Designing a nanobody against an AbrB family transcriptional regulator

The target is an AbrB family transcriptional regulator from an unclassified Thermococcus, possibly one domain of it: METKEPLAKFHANINVKGQLVIPKKDREVLGLERDDVVEIIVRTIEREDSRLRILGSAYVVVKLSSRGLITIPEEIRKALNITPNTVLEVLVIGFHKFNELITEKGKTVLTQLNSRPFRIITPDEEEKLLKKSTAYYSYSISES

The starting nanobody, numbered sequentially and not by an antibody scheme, is: EVQLVESGGGLVQAGGSLRLSCVASGITVDIKSAAWYRQPPGNERDWVATILGGFTQYADSVKGRFTVSRDNAKNTLYLQMNSLEPEDTATYYCWDLRSRIWGQGTLVTVSS

Backbone model:
Amino acid sequence: METKEPLAKFHANINVKGQLVIPKKDREVLGLERDDVVEIIVRTIEREDSRLRILGSAYVVVKLSSRGLITIPEEIRKALNITPNTVLEVLVIGFHKFNELITEKGKTVLTQLNSRPFRIITPDEEEKLLKKSTAYYSYSISES
Amino acid sequence: EVQLVESGGGLVQAGGSLRLSCVASGITVDIKSAAWYRQPPGNERDWVATILGGFTQYADSVKGRFTVSRDNAKNTLYLQMNSLEPEDTATYYCWDLRSRIWGQGTLVTVSS
Repeated sequence: METKEPLAKFHANINVKGQLVIPKKDREVLGLERDDVVEIIVRTIEREDSRLRILGSAYVVVKLSSRGLITIPEEIRKALNITPNTVLEVLVIGFHKFNELITEKGKTVLTQLNSRPFRIITPDEEEKLLKKSTAYYSYSISES
Repeated sequence: EVQLVESGGGLVQAGGSLRLSCVASGITVDIKSAAWYRQPPGNERDWVATILGGFTQYADSVKGRFTVSRDNAKNTLYLQMNSLEPEDTATYYCWDLRSRIWGQGTLVTVSS
């Protein structure tokens, strides 16, 4: 059985500095703290009454600052026309604890993440990223 | 309506070069955010390169060998491929962010 389930899914707007907050409950469930690195998929959506339409999507590697803030890269904001009025759908698909990242093994992981820290992605790429995330993390739906 | 047409593929020996073109029609603005992808035979489509205005990104496997660029006057996206390897054999597609449309693809075969 294959599932494609993010570690967390929420909606947010950025502030004028391009920042948004990962909700407290999501941070608590995932054990996210300051200086942890989070892999996210960011979707721009357009609201028309009760409907949501996905206009674009990006993969972003971000560092969590105090109070759960993350910053969407300027290049991504420009490419997807993200402003404070833009409703974003955010999928958390991976995380890396700071204490793990400072180990020798963790430094290799961080180097890989930082070689391509953000990119615009297609629906097919979203599917691949979610499938990889589900396969890696123990939060999979078990077969009986 | 909107169409993306790739061209410039073909058979080339390892170490050779090719330049692929992607021409957009039916679009009233220049291509600002677009990408090249490739699908090796029997495999999934993989990202190759992206152009976002003045910012470019490349997959590690092609970094230093491939260059993405555009010609605003011709509304054309290019992929210059140098030092080609057999592993670069694939059908190459362009993808436009704003229209969310794929081209039909152009086959590149790199022989050893």

Every structure and outcome here is computed, and none is measured.

Variant 1. With Y58H/R100I in place, the binder is predicted to bind worse than the starting design. The edits replace a CDR2 tyrosine with a smaller aromatic ring and remove a positive charge from CDR3. Neither design settles reliably on the target, so contacts cannot explain the difference. The starting design stays.

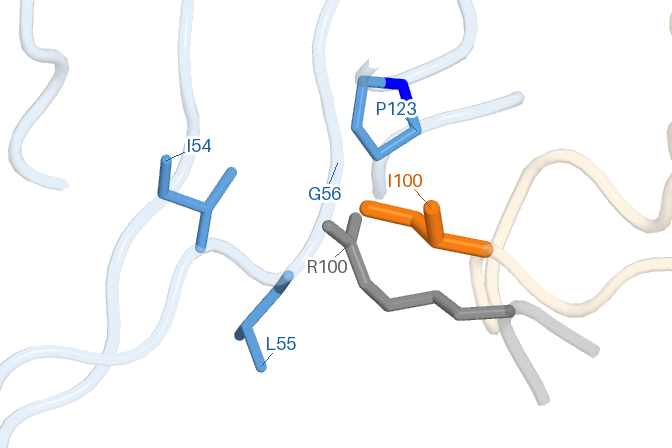
R100I near target I54, L55, G56 and P123, with the old side chain gray, the new one orange and target residues blue, as in all close-ups. Dashes in these pictures mark polar contacts in a single prediction; some don't hold up in repeat predictions, and the text doesn't count them.

Variant 2. Here is the call for L52W/Y58Q/L97A: predicted binding is down. CDR2 gains a bulky ring at 52 and loses one at 58, while CDR3 loses most of a hydrophobic side chain. The placement remains uncertain, no single edit can be blamed, and all three are dropped.

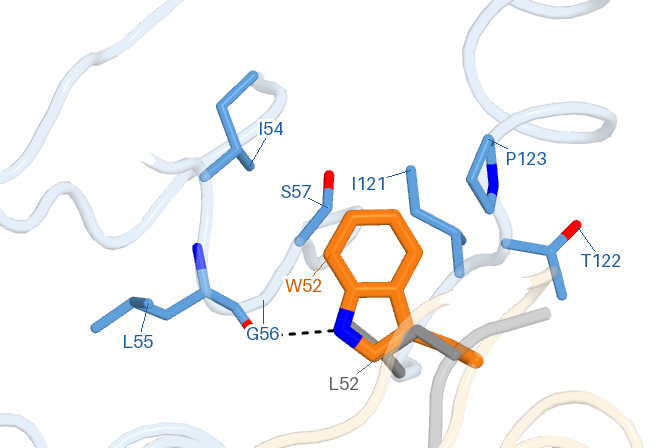
L52W with target I54 to S57 and I121 to P123, the old binder laid onto the new pose.

Variant 3. Following Q57V, predicted binding is reduced. Valine removes an amide that can form hydrogen bonds from CDR2, but without a trustworthy pose we cannot tell whether that is the cause. The binder keeps Q57.

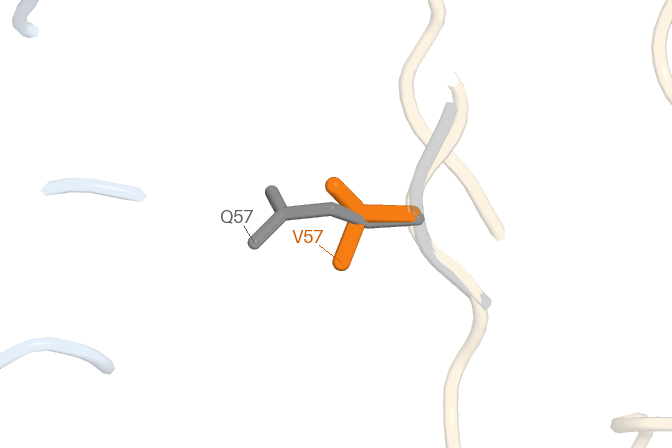
Q57V, the old binder laid onto the new pose, with no target residue close enough to draw.

Variant 4. Against the best design so far, still the starting one, Q57V/L97F is computed to be worse. Adding an aromatic ring in CDR3 neither rescues the valine edit nor yields a dependable binding mode. Both edits are discarded.

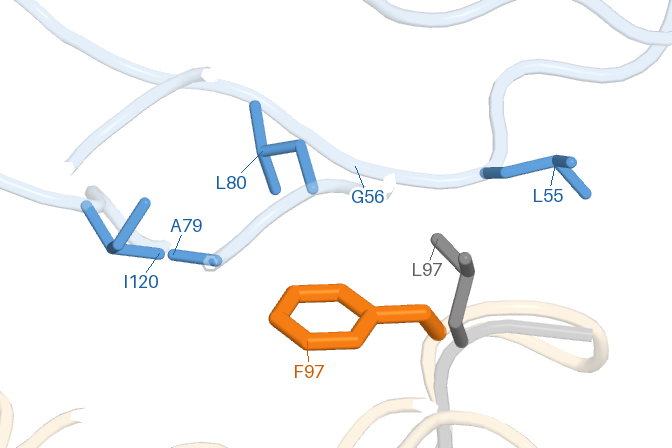
L97F with target L55, G56, A79, L80 and I120, the old binder laid onto the new pose.

Variant 5. What V29A/T50S/G54D produces is much tighter predicted binding. The nanobody now takes a defined position on the target, yet A29 in CDR1 and S50 and D54 in CDR2 make no lasting contact with it. Two side chains shrink and a flexible glycine becomes aspartate, so the edits may act indirectly, by shaping the loops. Their contributions cannot be separated, and all three are carried forward.

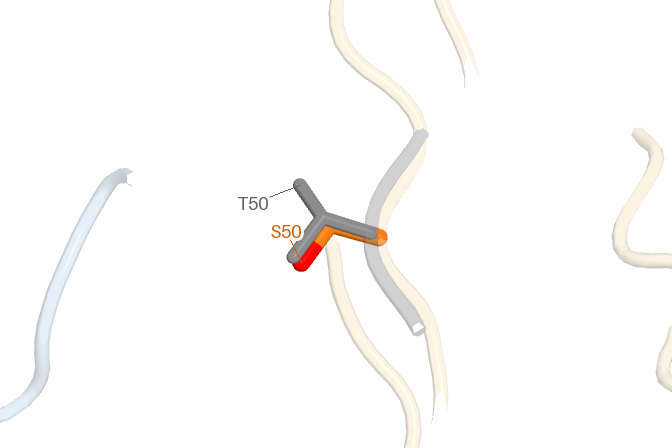
T50S, with no target residue close enough to draw.

Variant 6. With W95Q/L97I in place, the binder is expected to bind far worse. Before these CDR3 edits, W95 rests on target I120 and T122, and L97 on target A79, L80 and I120. Afterwards there is no reliable pose. Trading a broad ring for a polar amide plausibly uncovers this largely hydrophobic patch, though the altered branching at 97 may also matter. Neither edit is kept.

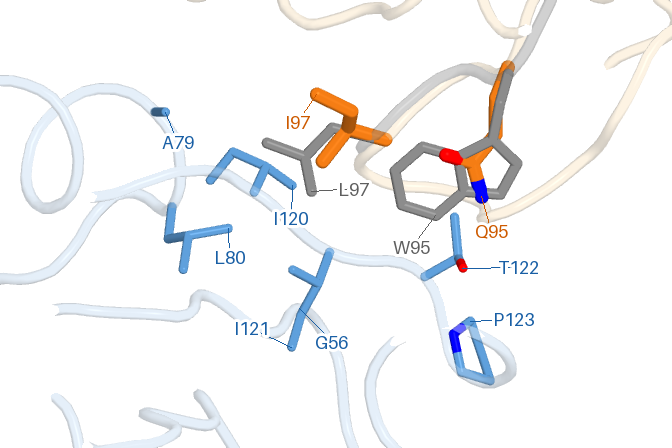
W95Q/L97I with target A79, L80 and I120 to P123.

Variant 7. The call for T28G/S33N is that predicted binding is up. Both edits lie in CDR1, where position 28 has no stable target contact before or after. S33 only grazes target A79, whereas the longer N33 packs against it and hydrogen-bonds to its backbone. Binder L52 also gains contact with A79, while binder R100 leaves target L55. An amide suits an exposed backbone group, making N33 the likelier contributor, but G28 is not tested separately. Both edits are carried forward.

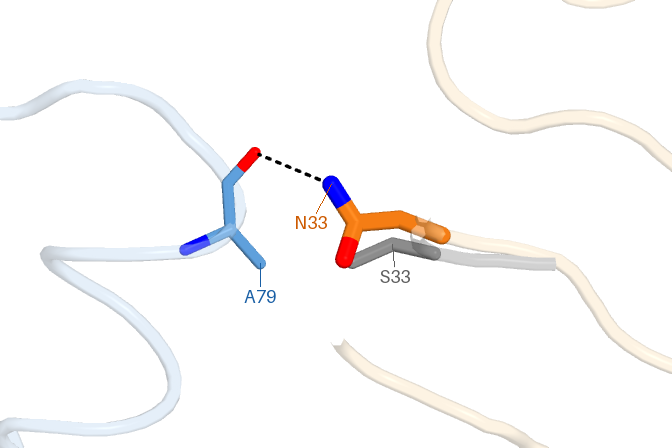
S33N beside target A79.

Variant 8. Following N33M, modelled binding is reduced. Methionine still lies against target A79 but loses the hydrogen bond to its backbone. This single edit suggests that hydrophobic contact alone is a poor substitute for the small polar amide. N33 stays.

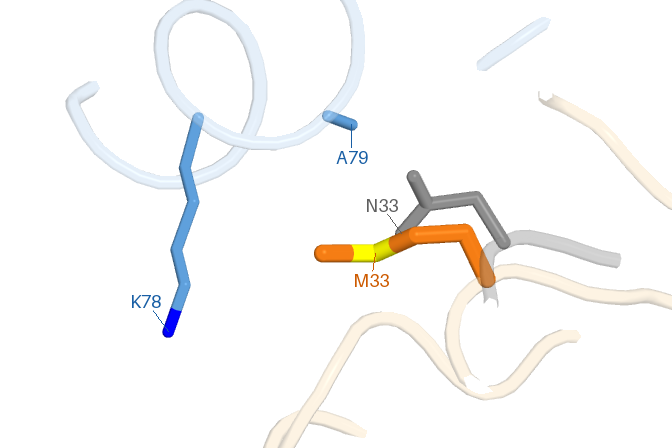
N33M beside target K78 and A79.

Variant 9. Compared with the best design so far, F55L/L97P/R100L is predicted to be far worse. In CDR2, binder L55 keeps the phenylalanine's contact with target F118 but loses target E75. In CDR3, P97 keeps target I120 but loses A79 and L80, and L100 gives up target P123 and merely brushes target R53.

Elsewhere, binder W47 leaves target R119, binder L52 leaves target A79, and the salt bridge from binder D60 to target R116 breaks. A new contact between binder Q57 and R116 apparently does not compensate. Such scattered losses suggest that the whole binder shifts, and the edits are dropped.

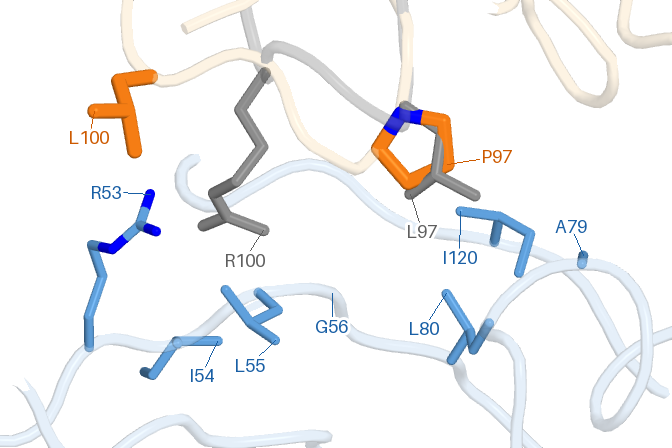
L97P/R100L with target R53 to G56, A79, L80 and I120.

Variant 10. What N33Q/L52Q/W95T produces is much weaker predicted binding. Beforehand, N33 hydrogen-bonds to target A79, L52 in CDR2 lies across target A79 and I120, and W95 covers target I120 and T122. The variant has no dependable placement. Making two hydrophobic contacts polar probably costs packing around I120, and the longer amide at 33 may fit less well. None is kept.

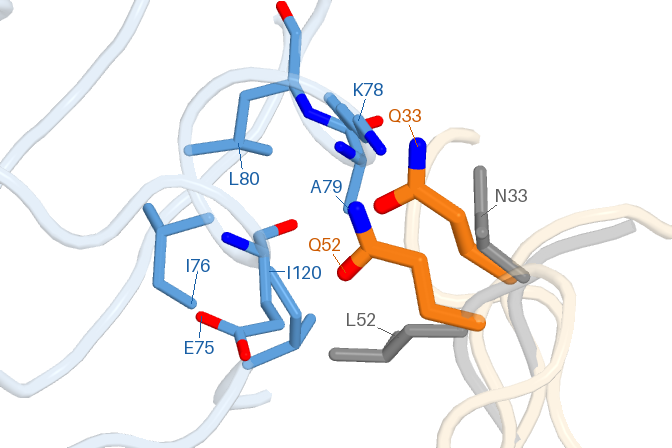
N33Q/L52Q with target E75, A79, L80 and I120, the variant laid onto the earlier design's pose.

Variant 11. With L97V in place, the binder is predicted to bind better. Leucine touches target A79, L80 and I120, while the shorter valine touches only I120. The contacts therefore do not explain the gain. A compact side chain may let its neighbors settle more comfortably, but that is an inference. V97 is carried forward.

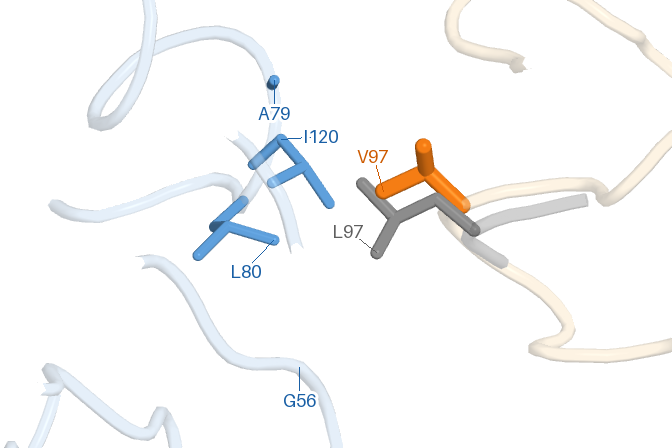
L97V with target G56, A79, L80 and I120.

Variant 12. Here is the call for L52Q/F55W: predicted binding is sharply down. L52 had packed against target A79 and I120, and F55 against target E75 and F118, but the model can no longer place the binder with confidence. Glutamine is a poor chemical match for two nonpolar side chains, and tryptophan may be too large at 55. Either could be responsible, and both are dropped.

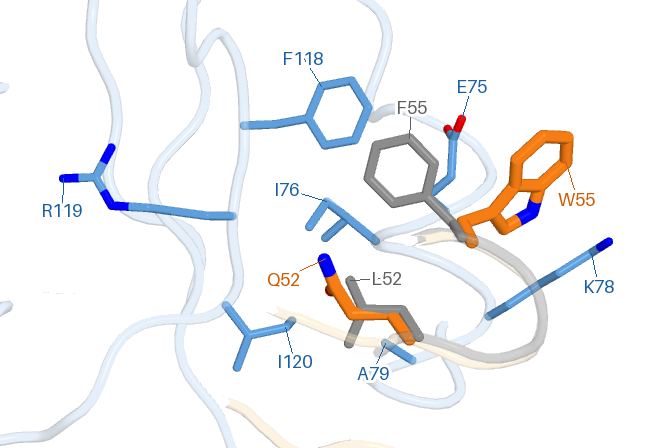
L52Q/F55W with target E75, A79, F118 and I120.

Variant 13. Following K32I/R98K, predicted binding is essentially unaltered. Position 32 in CDR1 has no persistent target contact as lysine or isoleucine. In CDR3, K98 keeps the positive charge and loses only the arginine's glancing touch on target L55. Both positions seem peripheral, and the best design so far stays unchanged.

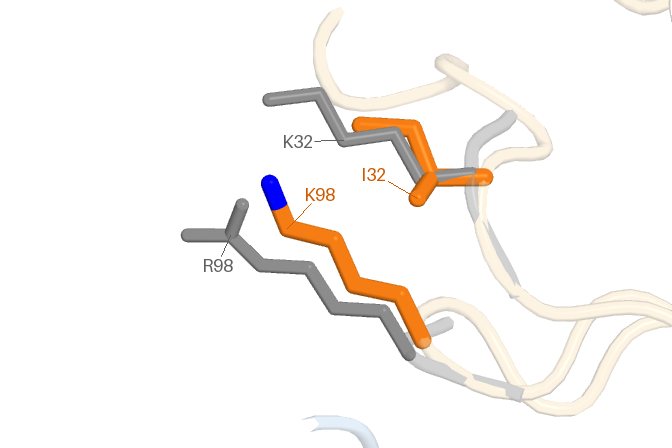
K32I/R98K, with no target residue close enough to draw.

Variant 14. Against the best design so far, N33R/W95V/V97L is computed to be far worse. In that design N33 packs against target A79, though its hydrogen bond no longer appears, W95 covers target I120 and T122, and V97 touches I120. The variant loses the defined pose. V97L undoes a favorable edit, but L97 supported a pose earlier, so suspicion falls on the long, charged R33 and the missing ring at 95. All three are discarded.

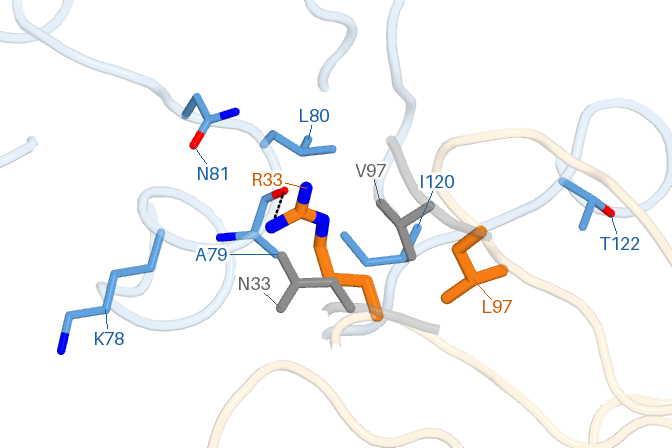
N33R/V97L with target K78 to N81, I120 and T122.

Variant 15. What L52P/Y58L/A59I produces is much weaker modelled binding, with no reliable pose. Before these CDR2 edits, L52 contacts target A79 and I120, the backbone of Y58 hydrogen-bonds to target R116, and A59 just reaches R116. A backbone bond does not itself require tyrosine, but it does require a well-positioned chain. Proline at 52 or added bulk at 59 could disturb that geometry. The edits are not kept.

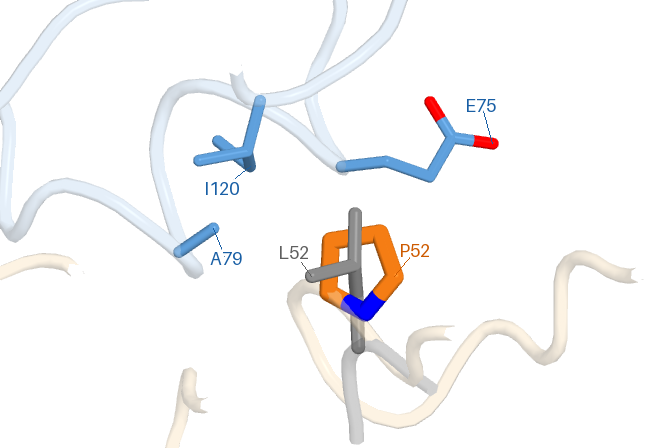
L52P with target E75, A79 and I120.

Variant 16. With D30N in place, the binder is expected to bind about the same. Neither side chain at this CDR1 position holds a contact with the target, which fits the negligible effect of removing the charge. D30 stays.

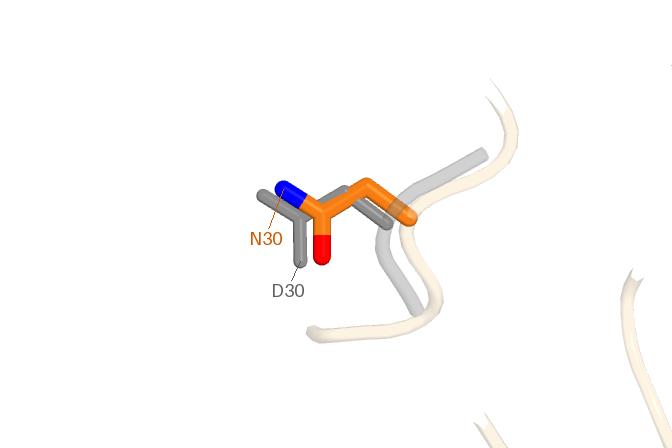
D30N, with no target residue close enough to draw.

Variant 17. The call for L52F is that predicted binding is sharply down. Phenylalanine touches the same target residues as leucine, A79 and I120, so the contacts alone give no reason for the loss. The larger, flat ring may fit poorly where a branched aliphatic chain sits well. Since this edit stands alone, it shows that being hydrophobic is not enough at 52. L52 stays.

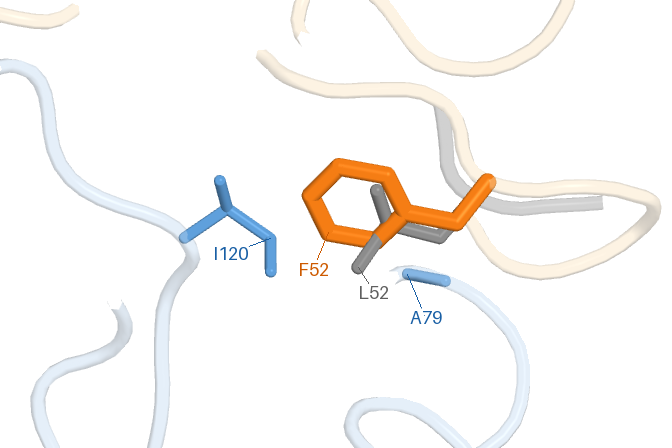
L52F against target A79 and I120.

Variant 18. Following N33P/V97P/R100K, predicted binding is greatly reduced. P33 loses target A79, while P97 retains target I120. R100, which in the best design so far lies against target L55 and P123, becomes a lysine that hydrogen-bonds to the backbone of target I54 instead.

Binder L52 gains target F118, and binder R98 gains hydrogen bonds to the backbone of target K78 and A79. However, binder W47 leaves target R119 and the salt bridge from binder D60 to target R116 breaks. The prolines may reshape the loops, and the new bonds apparently cannot offset the losses. The edits are dropped.

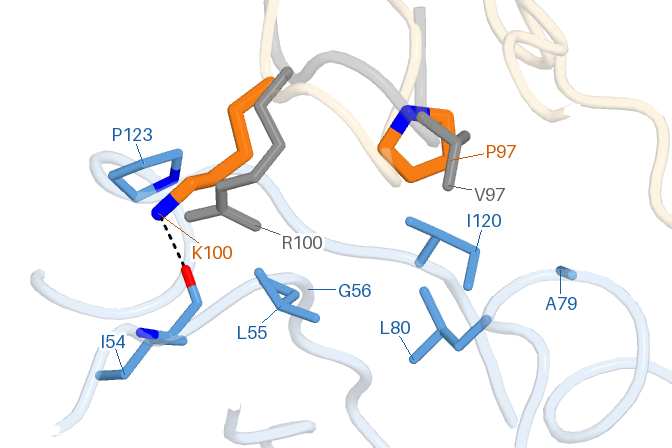
V97P/R100K with target I54 to G56, A79, L80, I120 and P123.

The best design overall is variant 11, carrying T28G/V29A/S33N/T50S/G54D/L97V. It has a confidently modelled interface and is predicted to bind far better than the starting design.

Its sequence is: EVQLVESGGGLVQAGGSLRLSCVASGIGADIKNAAWYRQPPGNERDWVASILGDFTQYADSVKGRFTVSRDNAKNTLYLQMNSLEPEDTATYYCWDVRSRIWGQGTLVTVSS

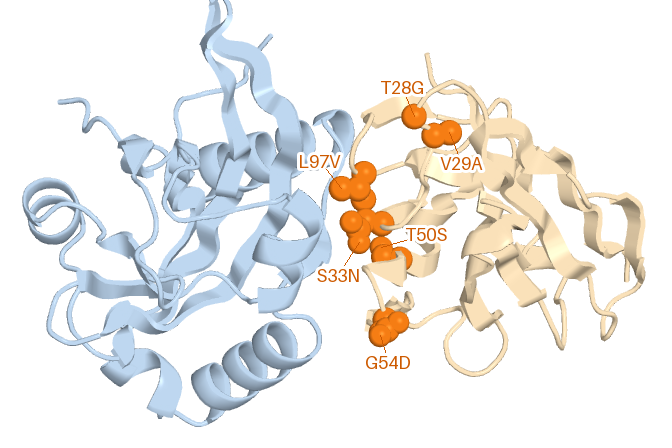
The final complex, with the target pale blue, the binder pale orange and side chains that differ from the start as orange spheres.

The predictions favor a binder that covers the target strand from F118 to I120, the adjoining T122 and P123, and the helix bearing E75 and A79. Around target I120, they favor leucine at binder position 52, tryptophan at 95 and a compact valine at 97. A small amide at binder position 33 suits target A79. Binder F55 lies against target E75 and F118, and binder R100 against target L55 and P123, although edits at 55, 95 and 100 are tested only alongside others. The favored designs also retain A29, S50 and D54, which appear to help without steady contact, while binder positions 30, 32 and 98 tolerate the edits tried.

Polar groups and the framework complete the modelled interface. Binder Q57 hydrogen-bonds to the backbone of target F118, and the backbone of binder Y58 to target R116. Acidic binder residues D60 and E44 pair with target R116 and K128 respectively, though binder K63 leaves a like charge near R116. Binder W47 packs against target R116 and R119, binder Y37 and W102 meet target T122, and Y37 also hydrogen-bonds to target E125.

Among single edits to the binder, the predictions disfavor phenylalanine at 52, methionine at 33 and valine at 57. They also disfavor the combinations that remove W95, make 52 polar, put proline at 33, 52 or 97, or break the salt bridge to target R116. Overall, they favor side chains whose size and shape fit the site over those that simply touch more of it.